Biochemist: A tyrosine on a strand stands out at this site on a Streptomyces NUDIX domain-containing protein.

The target sequence is: MRAPGHPLTAALLLRDTAGRVLLLHPRDRTYWQLPGGLVEANESPRAAARREAREETGLDIEPGPLHVVEWVPARTAGRRGRLAFVFTAPTLTAGQIAGIRLQPEEIDAYQLVPPSRAHVLLHPRIAARLRRGPYYREAPFPERTHS

The starting nanobody is: QVQLQESGGGLVMTGGSLRLSCAVSGRTSDLLSVAWFRQAPGKEREFVSGMNWLNDRTYSADSVKDRFTISRDKTKNTVYLQMNSLKPEDTAVYYCAAGGGYTPNYDRVAALMDYWGQGTQVTVSS

The predicted pose of the binder on its target:
Amino acid sequence: MRAPGHPLTAALLLRDTAGRVLLLHPRDRTYWQLPGGLVEANESPRAAARREAREETGLDIEPGPLHVVEWVPARTAGRRGRLAFVFTAPTLTAGQIAGIRLQPEEIDAYQLVPPSRAHVLLHPRIAARLRRGPYYREAPFPERTHS
Amino acid sequence: QVQLQESGGGLVMTGGSLRLSCAVSGRTSDLLSVAWFRQAPGKEREFVSGMNWLNDRTYSADSVKDRFTISRDKTKNTVYLQMNSLKPEDTAVYYCAAGGGYTPNYDRVAALMDYWGQGTQVTVSS
């Protein structure tokens, strides 16, 4: 009998020397996002964050220390909660930023923004992850399940 | 703060050439892109040509890509738009814009522009 599995996501918190945060705009979406995505089978969250950043931006960034891991409860009965990882990274150099090449089929823009703008551009649940605090956190409970 | 000032507009005959300049001053270290836009009377402002400020890669709207070239003089912090084979439909006020984001998607370029010049008139006569 196998233990129950939960989906994992992993992202990088990339900053420039001015402390601005790198955000990516997925095609046909309202919210901006951090570089990142789903963790694949037999892949660590750290490896996934590195892989997704490379795929989305062309940058090969070794992830730094963990910033946060957040338990995100299922929104509806019968669905699985997930863990969302965010890693820090070394400060981006001007040369690295100049070398960004977007994956145009998925990402249509990037920008570097002050943290206050990042909190507005990101989905509120993602924006909450940017704040400093304990490594392990739990997202607020969703609305009660529907019958 | 970034300031942009366009110059070089004027009257030119169909088939002629013109070079627009955009002087970029102020805190330019925060810029990721610069672009040219144009607006003809009664029409919406449209993207013409853009450049990534950090790596100098360029892209242009399909309607002008083989006639207009964006370029930059880094020593003068000046961006140029070389316009060749001009047509009456190129008549417009041309604006230089700059911002802290970058997109190769023509439709999104204006949304990423934080600073705008006052514009320079280009008139192409038949």

Structural biologist: That is the target's Y110, numbering sequentially along each chain, nanobody included. All structures here are computed, and changes in binding reflect a model's assessment of each interface, not measurements.

Biochemist: The binder's D30 touches target R20, while its L32, N52 and, faintly, G101 touch Y110. Which way would D30N, L32H, N52W and G101D together move predicted binding?

Structural biologist: Sharply downward. No reliable pose emerges, and blame can't be assigned to any one replacement.

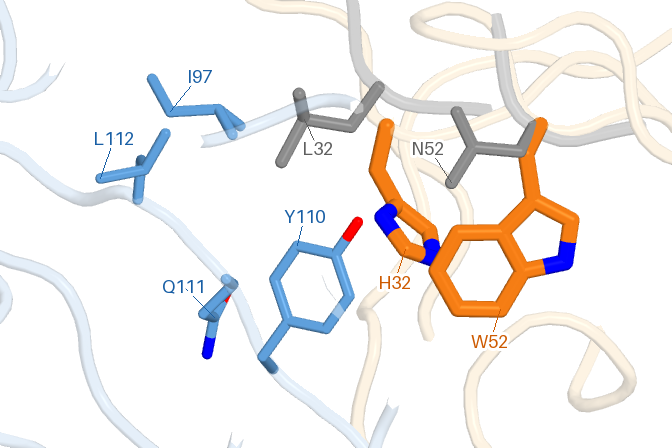
L32H and N52W overlaid on the starting pose near target Y110 and L112, with old side chains gray, new ones orange and target residues blue. The close-ups each come from a single predicted structure, whose polar contacts are dashed; only those that persist from model to model count as bonds in the text.

Biochemist: G100, in CDR3, pairs backbone to backbone with target L112. Is predicted binding gained or reduced with G100S?

Structural biologist: Gained. Serine keeps the pairing and adds a hydrogen bond to that same backbone, probably through its hydroxyl. This mutant becomes the parent, the design to beat.

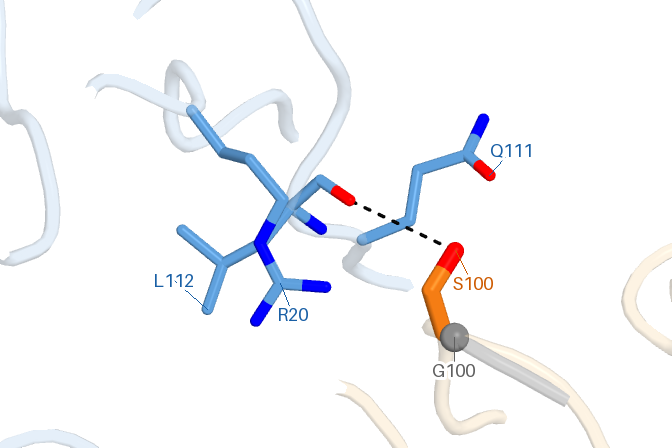
G100S with target R20, Q111 and L112.

Biochemist: L32, in CDR1, rests against the target's Y110 and L112. Does L32Y damage the interface?

Structural biologist: Yes, binding likely suffers badly. The tyrosine hydrogen-bonds to target D16 and R20, and binder D30 gains a salt bridge, but the Y110 contact goes. The ring may be too bulky to sit where leucine does.

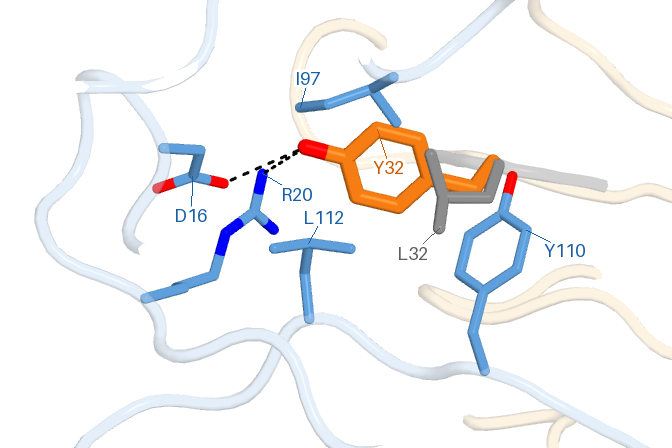
L32Y with target D16, R20 and Y110.

Biochemist: Binder N55 hydrogen-bonds to target A98's backbone, and binder R108 engages target H25 and D108. Is the interaction likely to be reinforced by N55K and R108Y with L32Y and G101Y?

Structural biologist: No, likely severely undermined, with no dependable pose. L32Y is costly alone, so the others can't be judged.

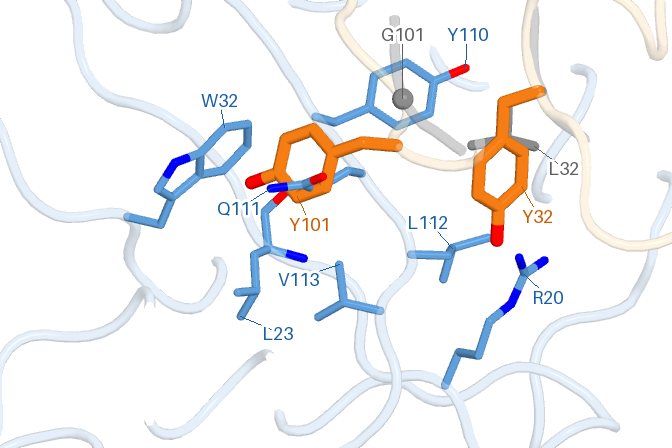
L32Y and G101Y overlaid on the parent's pose near target Y110, Q111 and L112.

Biochemist: Binder G101 only grazes target Y110 and Q111. How would binding shift with G101L?

Structural biologist: It would likely weaken greatly, and the model can't place the binder confidently. Perhaps a side chain has no room here, or the loop needs glycine's backbone freedom.

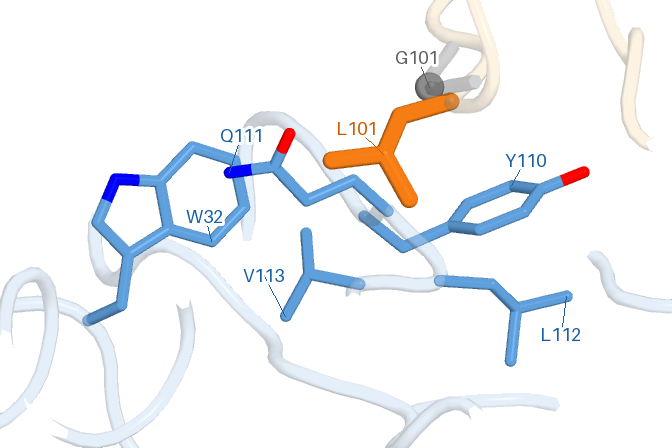
G101L overlaid on the parent's pose near target Y110 and Q111.

Biochemist: The binder's own L112 leans on target W32. Where would L112I, with L32Y, G101L and R108S, take predicted binding?

Structural biologist: Far downward, without a trustworthy pose. L32Y and G101L each hurt separately, which could account for it.

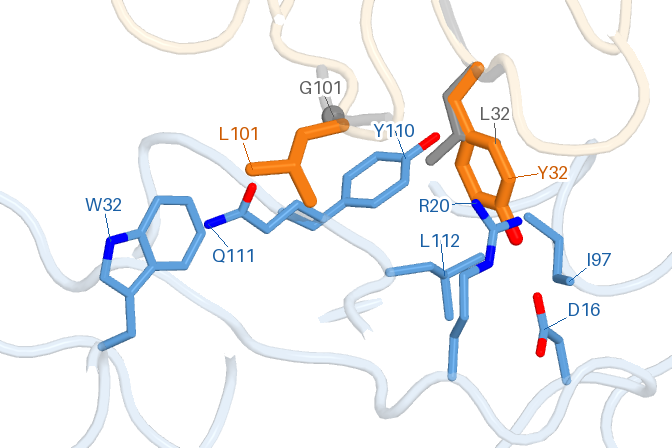
L32Y and G101L overlaid on the parent's pose near target R20, W32 and Y110.

Biochemist: Binder L54 touches target I97 and A98, Y102 pairs with the backbone of target Y110, and T103 hydrogen-bonds to that of D108. Do L54F, G101A, Y102K and T103W bring a predicted gain or reduction?

Structural biologist: A large reduction, with no convincing pose. Neighbouring residues along the target strand change together, possibly disrupting the pairing, but none is isolated.

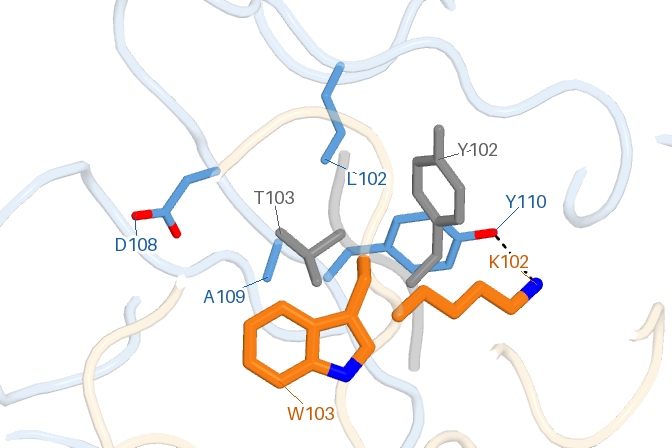
T103W and Y102K with target D108, A109 and Y110.

Biochemist: Back at binder L32, against the target's Y110 and L112, would L32V harm the interface?

Structural biologist: No, it likely benefits binding. Valine keeps Y110 and gives up L112. Given the tyrosine result, a compact side chain may let the surfaces settle together better. This is the new parent.

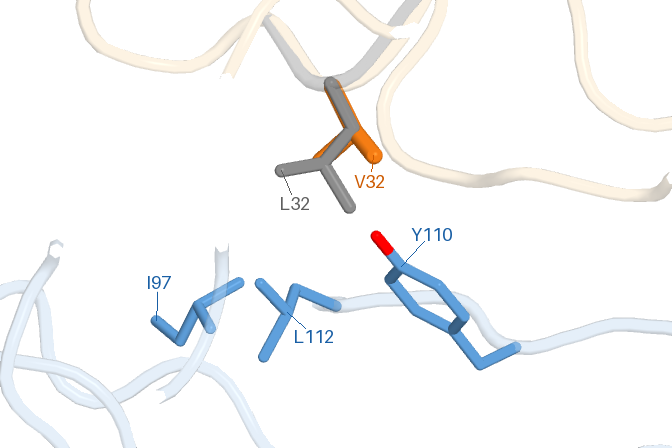
L32V with target I97, Y110 and L112.

Biochemist: Besides its hydrogen bond, binder T103 nestles against target A109. Is T103S likely to reinforce the interaction?

Structural biologist: No, it's likely left as is. Serine keeps both contacts, so threonine's methyl seems dispensable. The parent stays.

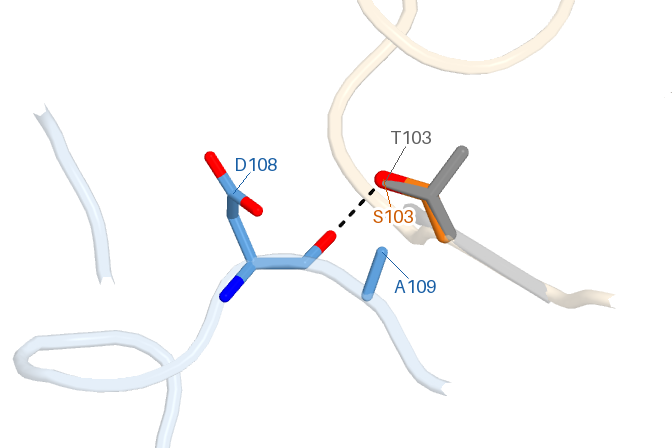
T103S with target D108 and A109.

Biochemist: D107, in CDR3, has no lasting target contact. How would binding respond to D107N?

Structural biologist: It would probably not shift. Asparagine makes none either, and the charge appears unimportant.

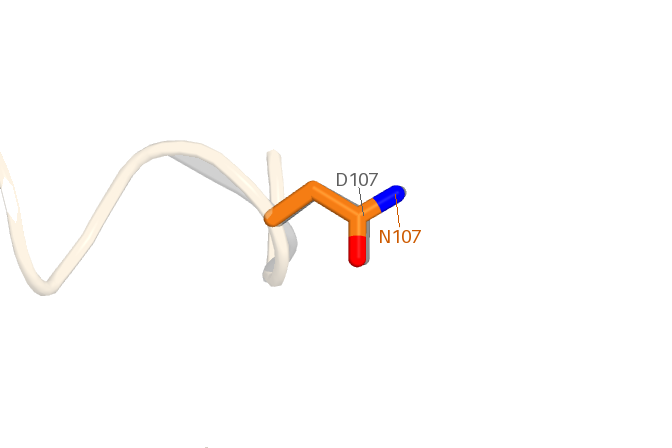
D107N, with no target residue near enough to draw.

Biochemist: Binder Y102 lies against target Y110, P104 and N105 brush target D108, and R108 forms a salt bridge with it. In what direction, if any, would Y102F, P104Y, N105H and R108L move predicted binding?

Structural biologist: It stays about level, so they aren't kept. Phenylalanine preserves the pairing and packing, while H105 and L108 touch target D108. The salt bridge and H25 contact vanish, so they are either dispensable or compensated for.

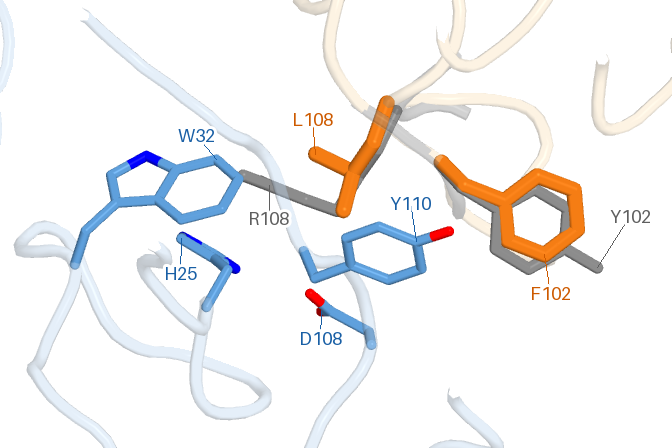
Y102F and R108L with target H25, D108 and Y110.

Biochemist: R57, in CDR2, sits against target R101, positive beside positive. Is predicted binding gained or reduced with R57N?

Structural biologist: Neither; it's essentially unchanged. Asparagine scarcely reaches R101, so lost packing may offset the relief from repulsion.

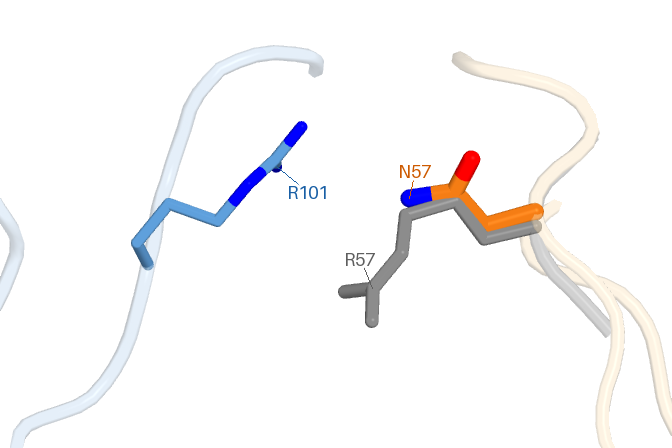
R57N with target R101.

Biochemist: Can you tell me whether T103L, at the binder threonine meeting target D108 and A109, damages the interface?

Structural biologist: Yes, binding likely suffers heavily, and no firm pose remains. Since serine is tolerated, the position probably needs a hydroxyl, a small size or both.

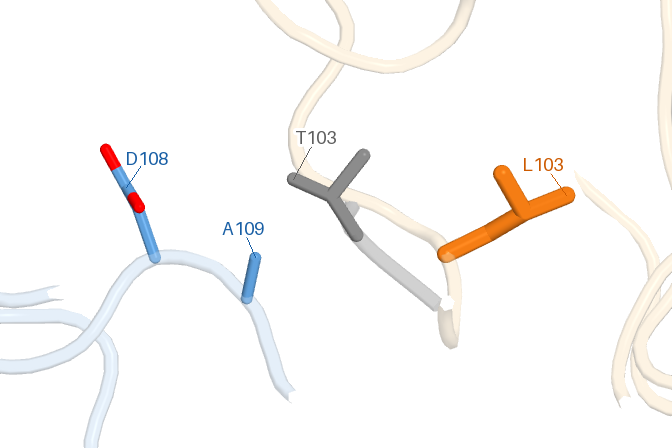
T103L overlaid on the parent's pose near target D108 and A109.

Biochemist: Binder V32 and N52 contact target Y110, N55 contacts A98, and binder L112 contacts W32. Would V32Q, N52Y, N55M and L112A reinforce the interaction?

Structural biologist: No, they likely undermine it greatly, leaving the pose uncertain. Losing the asparagines' hydrogen bonds could contribute, though that isn't tested separately.

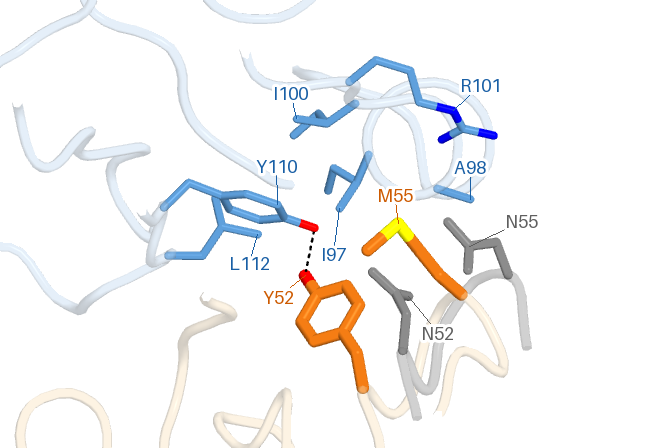
N52Y and N55M with target A98, R101 and Y110.

Biochemist: What shift would follow if the binder took on G101S, at the glycine skimming target Y110 and Q111?

Structural biologist: Binding would likely weaken a great deal. Binder S101 and S100 hydrogen-bond to target Q111, and D30 gains a salt bridge to R20. But S100 loses its added bond to target L112, and L54 leaves A98. Even a small side chain seems to displace the binder.

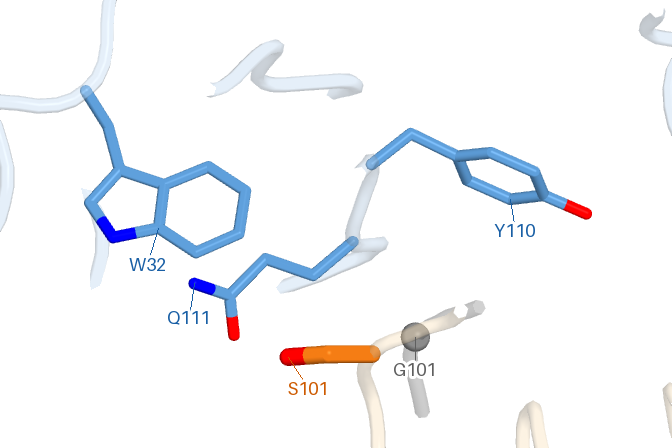
G101S with target W32, Y110 and Q111.

Biochemist: L54, in CDR2, covers target I97 and A98. Which way would L54G move predicted binding?

Structural biologist: Neither way. Glycine hardly meets A98, suggesting the leucine's packing contributes little. The parent stays.

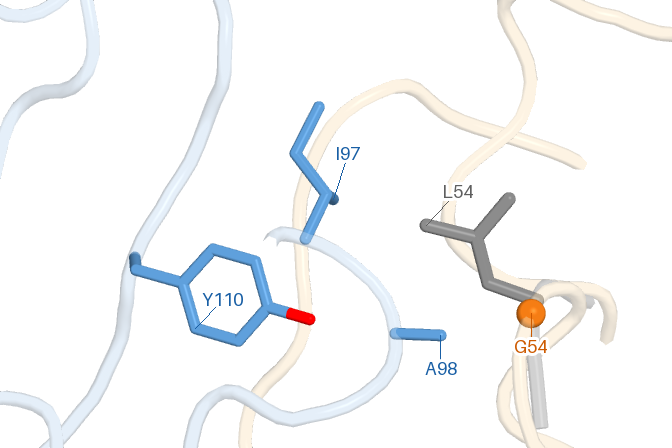
L54G with target I97, A98 and Y110.

Biochemist: Binder D30 rests on target R20 and hydrogen-bonds to it through the backbone, D56 has no steady contact, and P104 brushes target D108. Is predicted binding gained or reduced with D30L, L54G, D56E and P104R?

Structural biologist: Gained, and all are carried forward. L30 keeps the R20 contacts and adds nonpolar packing on target A18, while G54, E56 and R104 make little or no contact. That packing is a plausible cause, but D30L is never tried alone.

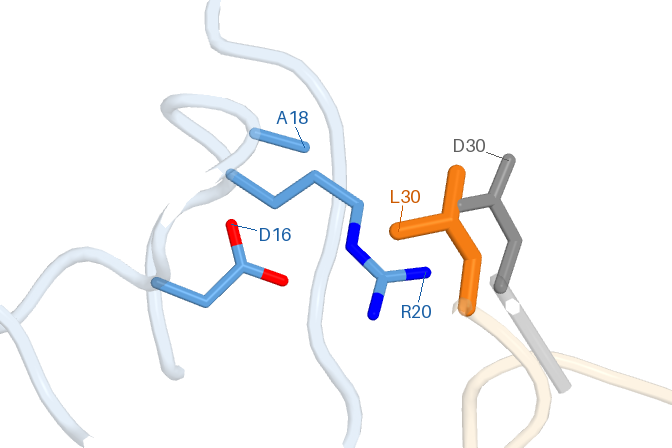
D30L with target D16, A18 and R20.

Biochemist: Binder R27 has no steady contact, L30 lies on target A18 and R20, N105 grazes target D108, and binder L112 meets W32. Do R27F, L30V, N105Q and L112M hurt the interface?

Structural biologist: No, binding likely holds, and the parent stays. F27 stays clear, M112 keeps W32, Q105 packs against D108, and S100 gains a bond to target Q111. V30 keeps only its backbone bond, so leucine's packing is either modest in value or offset here.

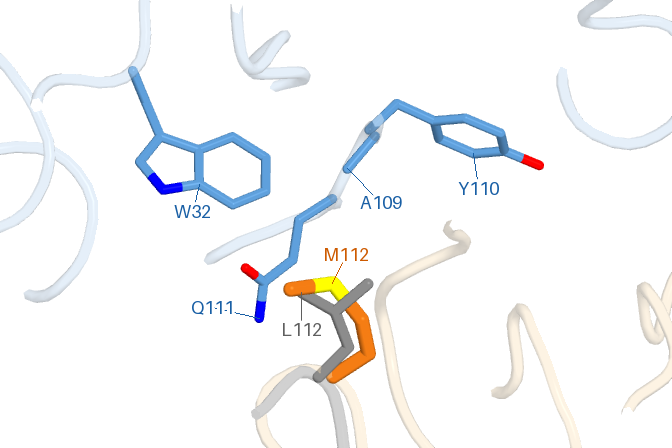
L112M with target W32, A109, Y110 and Q111.

Biochemist: Which design comes out best?

Structural biologist: The one with D30L, L32V, L54G, D56E, G100S and P104R. It is predicted to bind far better than the start, with a confidently modelled interface that also includes a salt bridge from binder D114 to target R117.

Its sequence is: QVQLQESGGGLVMTGGSLRLSCAVSGRTSLLVSVAWFRQAPGKEREFVSGMNWGNERTYSADSVKDRFTISRDKTKNTVYLQMNSLKPEDTAVYYCAAGSGYTRNYDRVAALMDYWGQGTQVTVSS

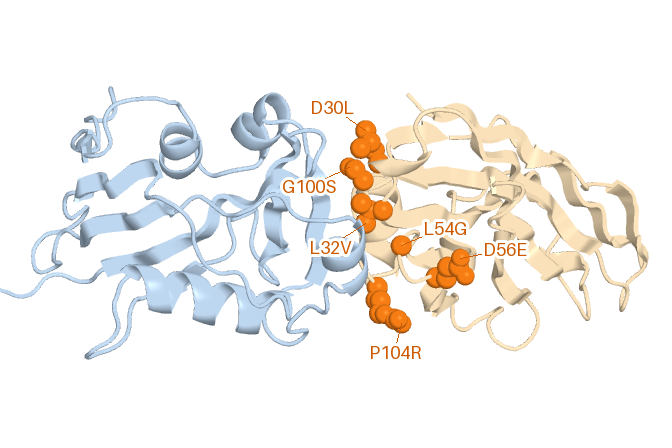
The final complex, target pale blue and binder pale orange, with side chains that differ from the start as orange spheres.

Biochemist: So what does this target want from a binder?

Structural biologist: The predictions favor CDR3 lying closely along the target strand from D108 to L112, hydrogen-bonded to its backbone. On the binder, that means serine at 100, glycine at 101, an aromatic ring at 102, and threonine or serine at 103. They also favor compact valine at 32 against target Y110 and, less certainly, leucine at 30 against A18 and R20. Binder N52, N55 and a hydrophobic residue at 112 persist, though none is tested alone, while 54, 57 and 107 look tolerant. They disfavor tyrosine at 32, leucine at 103 and any side chain at 101, even where a replacement brings new hydrogen bonds.